# Shaping a nanobody for a ubiquitin-like domain

A protein surface that mixes exposed hydrophobic side chains with acidic ones poses a chemical problem: a binder has to cover the greasy parts while leaving the charges with either water or a suitable partner. The target here, a ubiquitin-like domain-containing protein from Eimeriorina, offers such a surface to a nanobody (VHH). All structures and binding outcomes below are computed, not measured.

Target sequence: MATDSSSGLSLPPKNGELREKEDAALQGDDLRLTVTLADREPVQIEVKSSTEVGYVKLLLAERLGVEAWRLRLFYHNDGKEVTLIDPMSLCDFKGIRPPTAELQAQVL

Starting nanobody: QLQLVESGGGLVQAGGSMRLSCAASGTIYYYEVGWHRQAPGKQRELVAKIVTTLVTYDDSVKGRFTISRDNTKNTVYLQMNSLKVEDTAVYYCAARYMLWPEDPYWGQGTQVTVSS

In silico complex, binder last:
């Protein structure tokens, strides 16, 4: 939001409402991930659809007690396995959409 | 190379409060960032650390210290309340990249002295 200093006309700012809407758009929508691993119970992670894959690995790594760089995240889309890439956002992948999505993880 | 600069240290009376800041030269989004302290004649010890939304505190500071981060300013804070003489130490900020195996980066340290 820019401050307008022109004389004789003043409009009230929409700072609170606009800021909340802009923050929501930047953050994406709420997304609950169910992450399935071999020989473990699935892990539930609450994120935003705009969350980067690398960040999801950080959250998952804390739950599992492993180093994040050892994790490979993937899912199946139209019968094909797709590996999630650290710099991409979750919503960049087809079929990963709010309110829920299922992923798989492998410890390398 | 990530550089870390601590600030906010100084002299404070017991029972007082102080906030330390750790400003990073780049994004800390994928980093585990922690505060460590070293008292004279003692080994450096972890005080608090934060990664993503998860925080960890040493038992000696639980309930008195709060770690927080502001990713938009690439800064991590340590709010220290109810300070005790035994909190006197040099406080160091450390950051470790989490998506690749690397050694942590360390700041130069800031002195905190708590007088009775």
């Amino acid at each position: 939001m820019a401050t307008d200093s022109s004389s004789g006309l003043s409009l009230p700012p929409k700072n609170g409402e606009l800021r909340e809407k802009e923050d929501a758009a930047l953050q994406g929508d709420d997304l609950r991930l169910t992450v399935t691993l071999a020989d473990r119970e699935p892990v539930q992670i609450e994120v935003k659809s705009s969350t980067e894959v690398g960040y999801v690995k950080l959250l998952l790594a804390e739950r599992l007690g492993v180093e994040a760089w050892r994790l490979r995240l993937f899912y199946h889309n139209d019968g094909k396995e797709v590996t999630l890439i650290d710099p991409m956002s979750l919503c960049d992948f087809k079929g990963i959409r709010p309110p829920t999505a299922e992923l798989q993880a492998q410890v390398l | 190379q990530l550089q870390l600069v601590e600030s906010g240290g100084g002299l404070v009376q017991a029972g007082g409060s102080m906030r330390l800041s750790c400003a990073a030269s780049g994004t800390i989004y994928y980093y585990e960032v922690g505060w460590h302290r070293q008292a004279p004649g003692k080994q450096r010890e972890l005080v608090a650390k934060i990664v993503t939304t998860l925080v960890t505190y040493d038992d000696s500071v639980k309930g008195r210290f709060t770690i927080s981060r502001d990713n938009t300013k690439n800064t991590v804070y340590l709010q220290m309340n109810s300070l005790k003489v035994e909190d006197t130490a040099v406080y160091y900020c450390a950051a470790r990249y989490m998506l690749w195996p690397e050694d942590p980066y360390w700041g130069q340290g800031t002195q905190v002295t708590v007088s009775s």

Residues are numbered sequentially along each chain, not by an antibody scheme. On the target, helices carry G54, Y55, K57, L58, L59, E62, A68 and W69, while loops supply E52, E67 and D86.

The starting nanobody uses all three of its binding loops. In CDR1, Y29 and Y30 lie against target Y55. In CDR2, T52 and L54 follow the target helix from Y55 to E62. In CDR3, R96 pairs with target E67, M98 and L99 cover target L58, and P101 rests on target W69. Each trial makes substitutions in the best design so far, initially this nanobody, and is compared with it.

## Trial 1: Y30W + R96S

How is predicted binding affected by Y30W + R96S?

Result: Negatively. Beforehand, binder Y30 hydrogen-bonds to target E52 and lies against target G54, Y55 and L58, while binder R96 forms a salt bridge with target E67. The variant cannot be placed reliably, so its contacts are unknown and neither substitution can be singled out. The starting design stays.

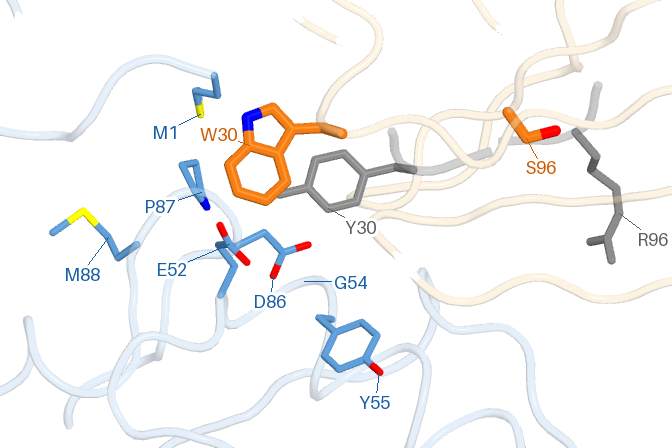
Y30W + R96S near target E52, G54, Y55 and D86, with old side chains in gray, new ones in orange and target residues in blue. Each close-up shows one of several predicted models, with close polar atoms joined by dashes; only those that persist from model to model count as bonds in the text.

## Trial 2: Y30K + R96Y

How would you describe the predicted impact of Y30K + R96Y on binding?

Result: Negative, most likely. The binder gives up the same aromatic ring and the same salt bridge, and again no dependable pose emerges. A lysine might in principle pair with target E52, but nothing here shows that it does. Neither substitution is kept.

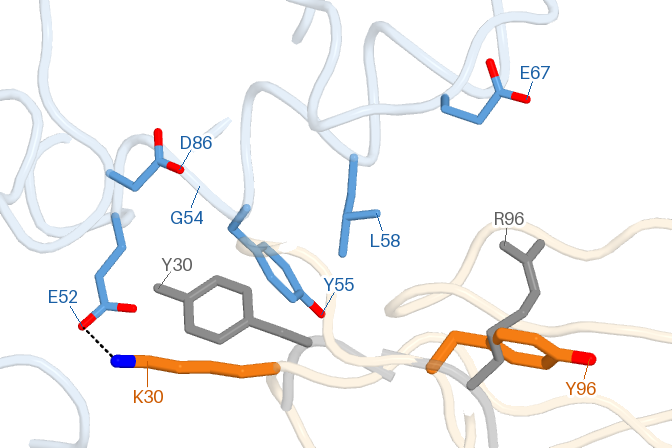
Y30K + R96Y, with target E52, G54, Y55, L58, E67 and D86.

## Trial 3: W100S

What would you expect W100S to do to the strength of binding, if anything?

Result: Probably strengthen it, according to the prediction. Binder position 100, in CDR3, only grazes target W69, whether it holds tryptophan or serine. The contacts do not explain the gain, though a small polar residue may suit a spot where a large ring finds little to cover. W100S is carried forward.

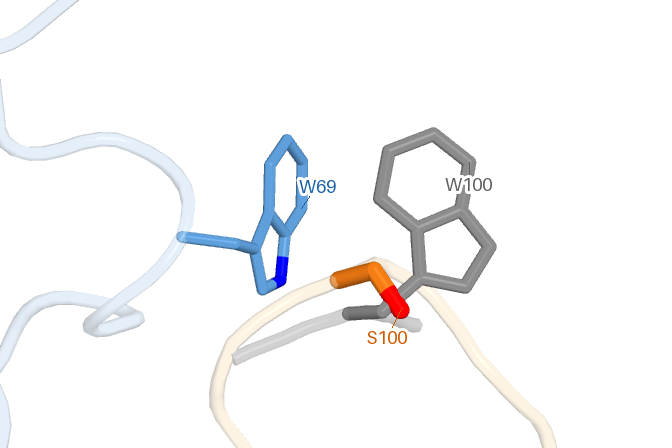
W100S beside target W69.

## Trial 4: V51G

True or false: the V51G variant is predicted to outperform the best design so far in binding the target.

Result: True, and by a wide margin. Binder V51, in CDR2, only brushes target L58 and E62, and glycine brushes just E62. The larger changes lie next door, where the backbones of binder T52 and T53 gain hydrogen bonds to target E62. Binder Y30 also gains packing against target L58.

Some contacts are lost: binder T52 leaves target L58, binder L99 leaves target D86, and binder M98 loses its backbone hydrogen bond with target W69. Glycine has no side chain and allows unusual backbone angles, so it plausibly lets CDR2 turn its amide groups toward the target's carboxylate. V51G is carried forward.

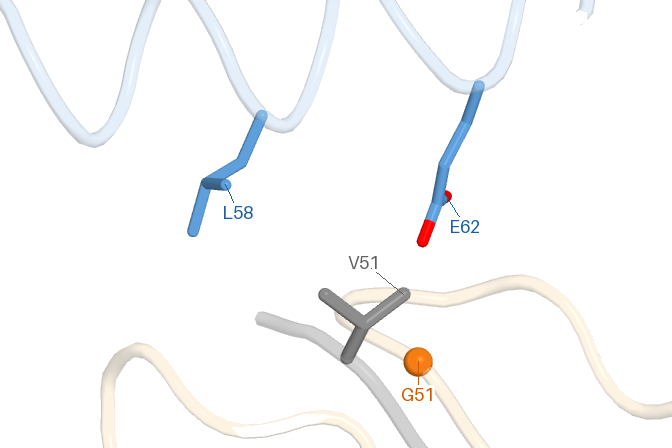
V51G with target L58 and E62.

## Trial 5: T52F

How would you characterise the effect of T52F on binding to the target?

Result: Strongly unfavourable: predicted binding suffers badly. Binder T52 touches target Y55 and bonds through its backbone to target E62. Phenylalanine keeps these contacts and spreads over target L58, L59 and E62 as well. The contacts alone do not account for the loss, although a rigid ring may be too bulky here. T52 stays.

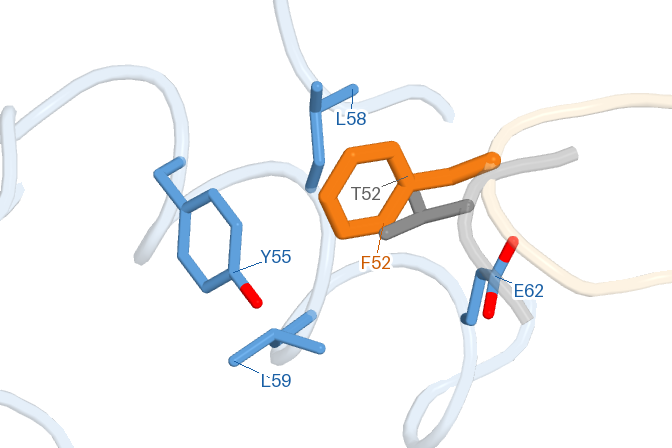
T52F with target Y55, L58, L59 and E62.

## Trial 6: R96Y

How is predicted binding affected by R96Y?

Result: Very negatively. The salt bridge from binder R96 to target E67 disappears, and tyrosine finds no lasting contact in its place. Because this substitution comes alone, it is good evidence that the charge pair matters: a neutral ring cannot offset a glutamate as arginine does. R96 stays.

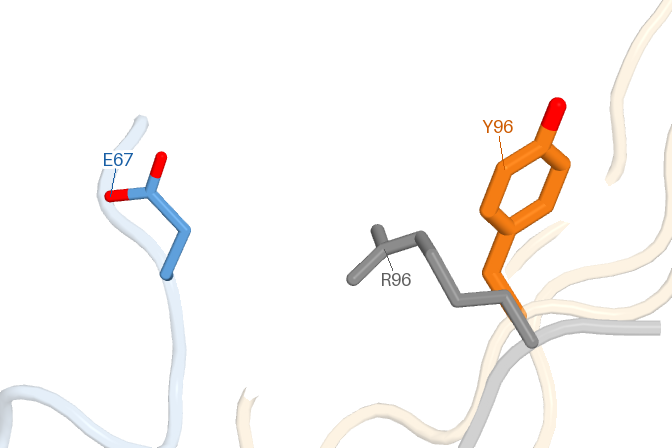
R96Y with target E67.

## Trial 7: L54Y + S100W

How would you describe the predicted impact of L54Y + S100W on binding?

Result: Strongly negative, most likely. Binder L54 rests against target E62 and bonds to it through the backbone, whereas tyrosine holds no stable contact. The pose shifts, and binder T52 and T53 lose their backbone bonds to target E62, though T52 now reaches target L58. The restored binder W100 still only grazes target W69. Disruption of CDR2 is a likely cause, but tryptophan is already the poorer choice in trial 3, so both may contribute. Neither is kept.

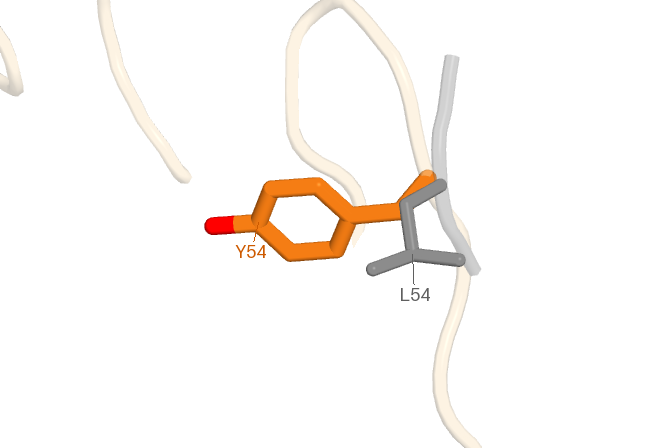
L54Y, with the old binder laid onto the new pose and no target residue near enough to draw.

## Trial 8: T53R

What would you expect T53R to do to the strength of binding, if anything?

Result: Probably weaken it, as modelled. Binder T53 hydrogen-bonds to target E62 through its backbone and its hydroxyl. Arginine keeps only the backbone bond and lies against target L59, forming no salt bridge despite the nearby acid. A long side chain may fit this part of CDR2 poorly. T53R is dropped.

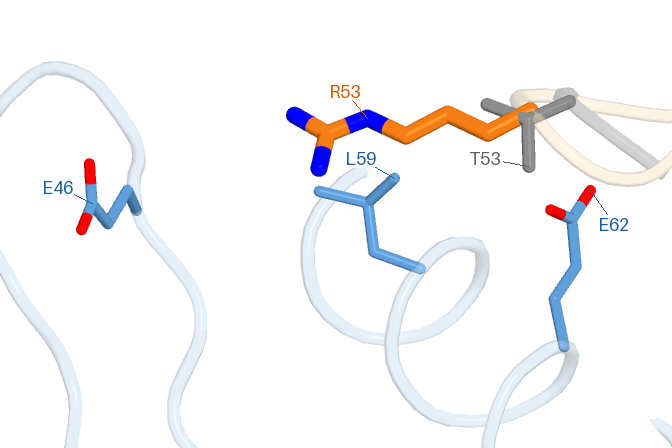
T53R with target E46, L59 and E62.

## Trial 9: T53S + R96Y

True or false: the T53S + R96Y variant is predicted to bind better than the best design so far.

Result: False, it falls far short. Serine preserves the backbone and side-chain bonds from binder position 53 to target E62, and binder T52 gains contact with target L58 and a hydrogen bond to target E62. However, the salt bridge to target E67 is gone. Since R96Y alone is very costly, it probably explains this loss too. The pair is set aside.

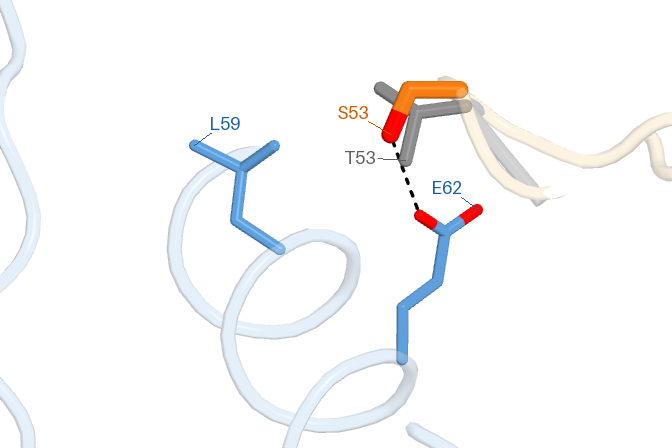
T53S with target L59 and E62.

## Trial 10: L54N

How would you characterise the effect of L54N on binding to the target?

Result: Neutral: predicted binding is essentially unaltered. Like leucine, asparagine at binder position 54 sits against target E62 and bonds to it through the backbone. The two are similar in size but differ in polarity, which suggests that fit matters more here than hydrophobicity. L54 stays.

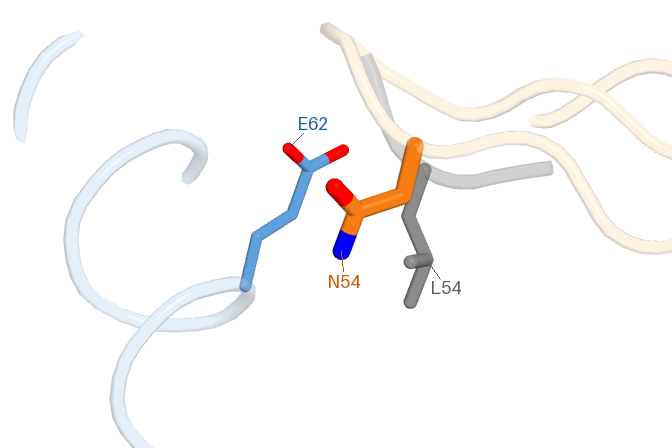
L54N beside target E62.

## Trial 11: G51F

How is predicted binding affected by G51F?

Result: Negatively, and severely so. Binder G51 makes only a glancing contact with target E62, yet with phenylalanine there the nanobody has no reliable pose. Together with trial 4, this suggests that CDR2 needs the small size or flexibility of glycine to settle against the helix. G51 stays.

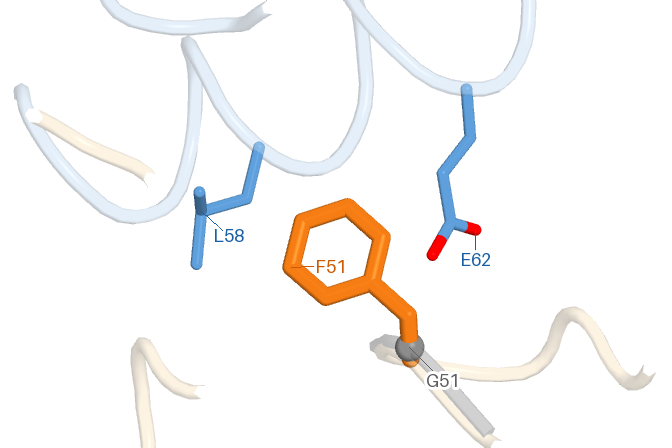
G51F laid onto the earlier design's pose, with target L58 and E62.

## Trial 12: L54G + P101T

How would you describe the predicted impact of L54G + P101T on binding?

Result: Very negative, most likely. The binder loses the leucine that leans on target E62 and the proline that rests on target W69, and the variant's placement is uncertain. Proline both stiffens a loop and sits well on aromatic rings, while another glycine could loosen CDR2. Either substitution could be responsible, and neither is kept.

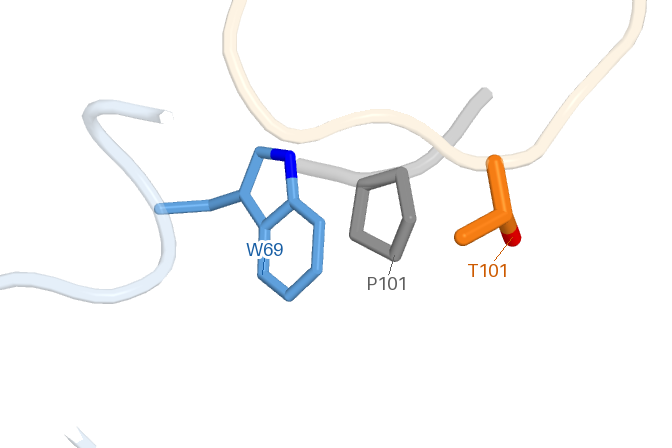
P101T laid onto the earlier design's pose, with target W69.

## Trial 13: T53Y

What would you expect T53Y to do to the strength of binding, if anything?

Result: Probably weaken it, the prediction indicates. Like arginine, tyrosine at binder position 53 keeps the backbone bond to target E62, loses the side-chain bond and leans on target L59. Binder T52 gains contact with target L58 and a hydrogen bond to target E62, apparently without making up the difference. Bulk again seems unwelcome, and T53Y is dropped.

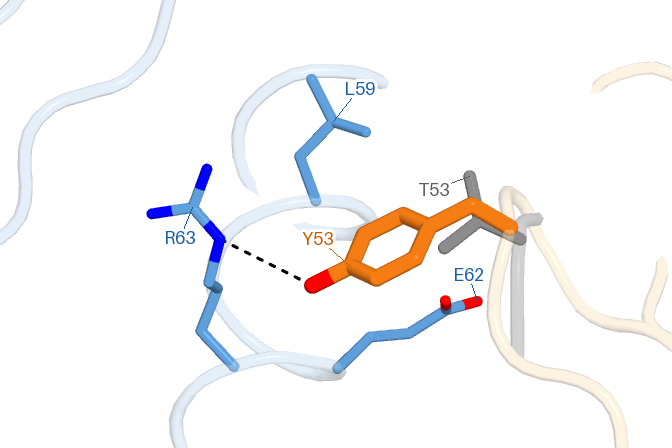
T53Y with target L59, E62 and R63.

## Trial 14: T52N + S100Y

True or false: the T52N + S100Y variant is predicted to outperform the best design so far.

Result: False, it underperforms by a long way. Beforehand, binder T52 contacts target Y55 and E62, and binder S100 skims target W69. The variant has no trustworthy pose to compare. Asparagine may suit the target's Y55 ring poorly, or a large aromatic at binder position 100 may again be a burden. Neither substitution is kept.

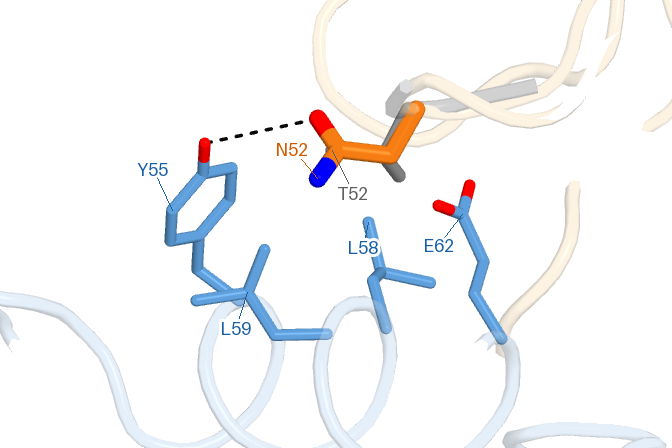
T52N with target Y55, L58, L59 and E62.

## Trial 15: Y29L + T53N

How would you characterise the effect of Y29L + T53N on binding to the target?

Result: Favourable: predicted binding improves. Leucine at binder position 29 lies against target Y55, as tyrosine does. Binder N53 keeps the backbone bond to target E62 but lacks threonine's side-chain bond, so that bond appears dispensable, at least in this combination. No new contact explains the gain, and neither substitution can take sole credit. Both are carried forward.

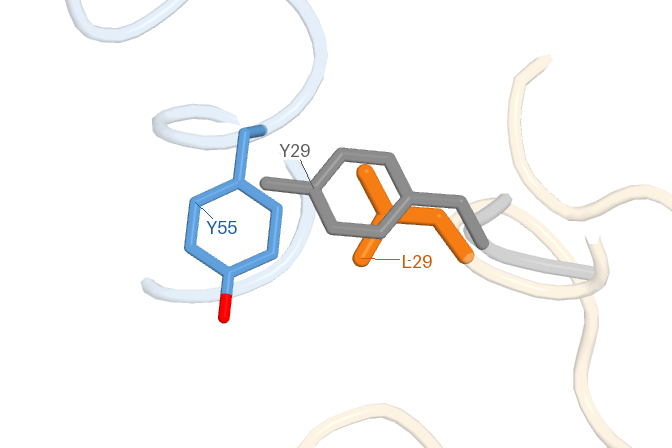
Y29L beside target Y55.

## Trial 16: T52L + V55T

How is predicted binding affected by T52L + V55T?

Result: It isn't, really. Binder L52 retains threonine's contacts and extends over target L58 and L59, and binder M98 regains its backbone bond with target W69. Binder position 55 makes no lasting contact in either form. As in trial 5, covering more of the helix brings no evident benefit, though leucine seems easier to accommodate than phenylalanine. The pair is not kept.

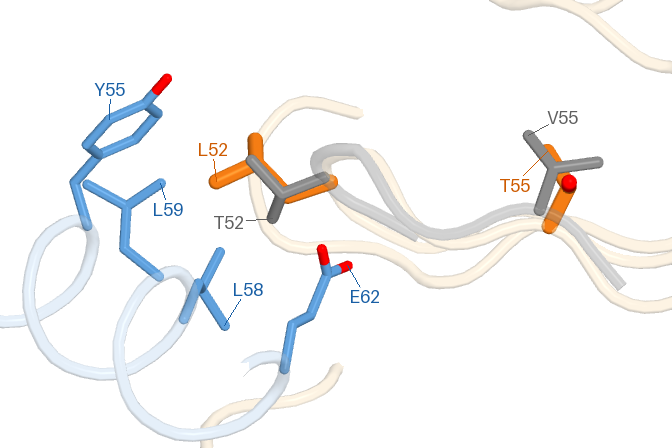
T52L + V55T with target Y55, L58, L59 and E62.

## Trial 17: Y30E

How would you describe the predicted impact of Y30E on binding?

Result: Negative, most likely. Binder Y30 offers a hydrogen bond to target E52 and a ring to target G54, Y55 and L58. Glutamate loses all of this and puts a negative charge near target E52, while binder L29 also slips off target Y55. Lost packing and charge repulsion probably both contribute. Y30 stays.

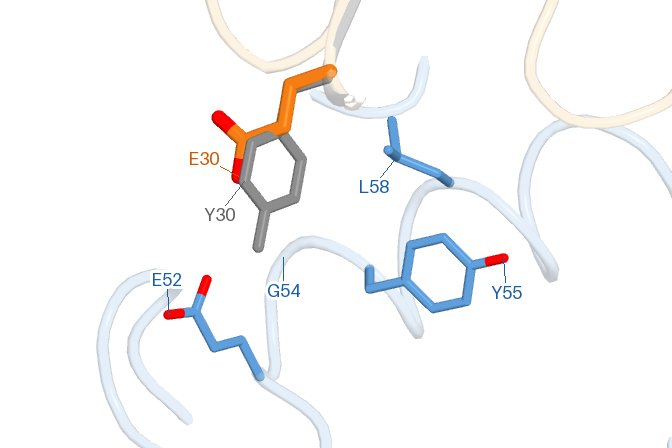
Y30E with target E52, G54, Y55 and L58.

## Trial 18: L29Q

What would you expect L29Q to do to the strength of binding, if anything?

Result: Probably nothing, as computed. Glutamine at binder position 29 rests on target Y55 just as leucine does. Its methylene groups may supply all the packing needed, so this position seems tolerant of a polar tip. L29 stays.

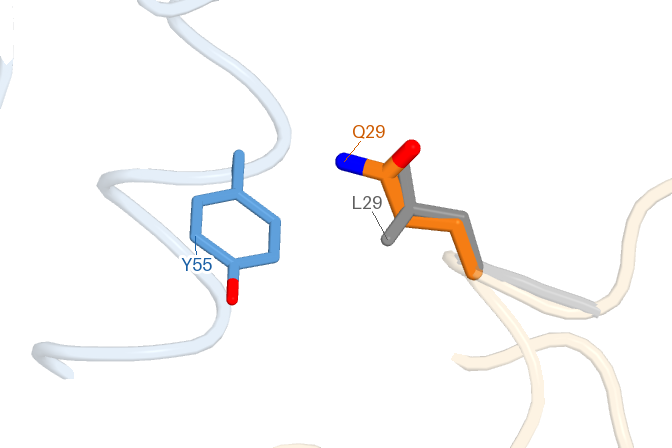
L29Q beside target Y55.

## Trial 19: N53E + R96T

True or false: the N53E + R96T variant is predicted to outperform the best design so far.

Result: False, it underperforms. Binder E53 keeps the backbone bond to target E62, touches target L59 and forms a salt bridge with target R63, but it also sits close to the like charge of target E62. Binder T52 gains contact with target L58 and a hydrogen bond to target E62. Meanwhile, binder T96 has no stable contact to replace the bridge to target E67. That loss probably contributes, and the effect of N53E alone is unknown. Neither is kept.

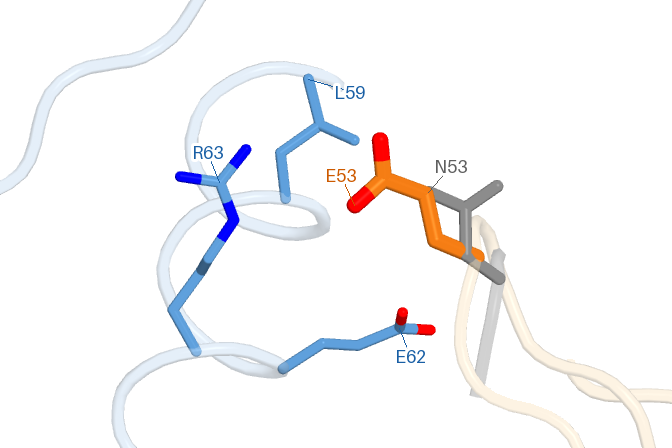
N53E with target L59, E62 and R63.

## The best design and what this target wants

The best design overall carries Y29L + V51G + T53N + W100S and is predicted to bind far better than the starting nanobody.

Final sequence: QLQLVESGGGLVQAGGSMRLSCAASGTILYYEVGWHRQAPGKQRELVAKIGTNLVTYDDSVKGRFTISRDNTKNTVYLQMNSLKVEDTAVYYCAARYMLSPEDPYWGQGTQVTVSS

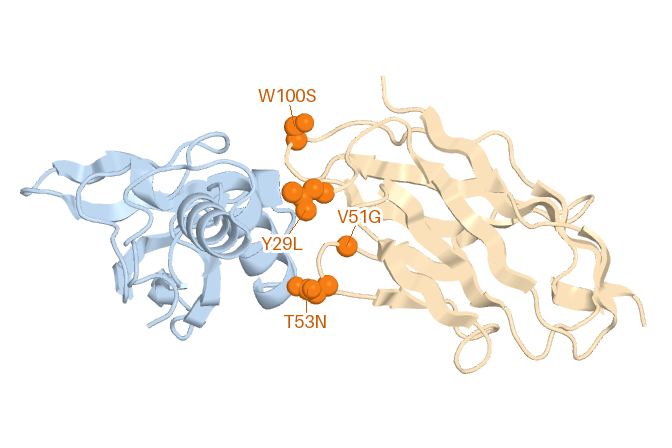
The whole final complex, with the target in pale blue, the binder in pale orange and side chains that differ from the start as orange spheres.

In this confidently modelled interface, target E52, E62 and E67 each have a partner. The predictions favour arginine at binder position 96 for target E67, and tyrosine at binder position 30 to bond with target E52 while covering the helix. Target E62 is held by the backbone of binder residues 52 to 54, an arrangement that seems to depend on glycine at 51.

Around these anchors, the predictions favour modest side chains in the binder: leucine or glutamine at 29, threonine or perhaps leucine at 52, asparagine or threonine at 53, leucine or asparagine at 54, and serine at 100. Binder M98 and L99 cover target L58 and binder P101 meets target W69, though no trial isolates their contributions.

The predictions argue against removing the binder's R96, placing an acid at 30, putting arginine at 53, or introducing aromatic rings at 51 to 54 or at 100, although the evidence at 54 comes from a paired substitution. On this surface, well-placed polar partners and a compact CDR2 appear to count for more than extra hydrophobic contact.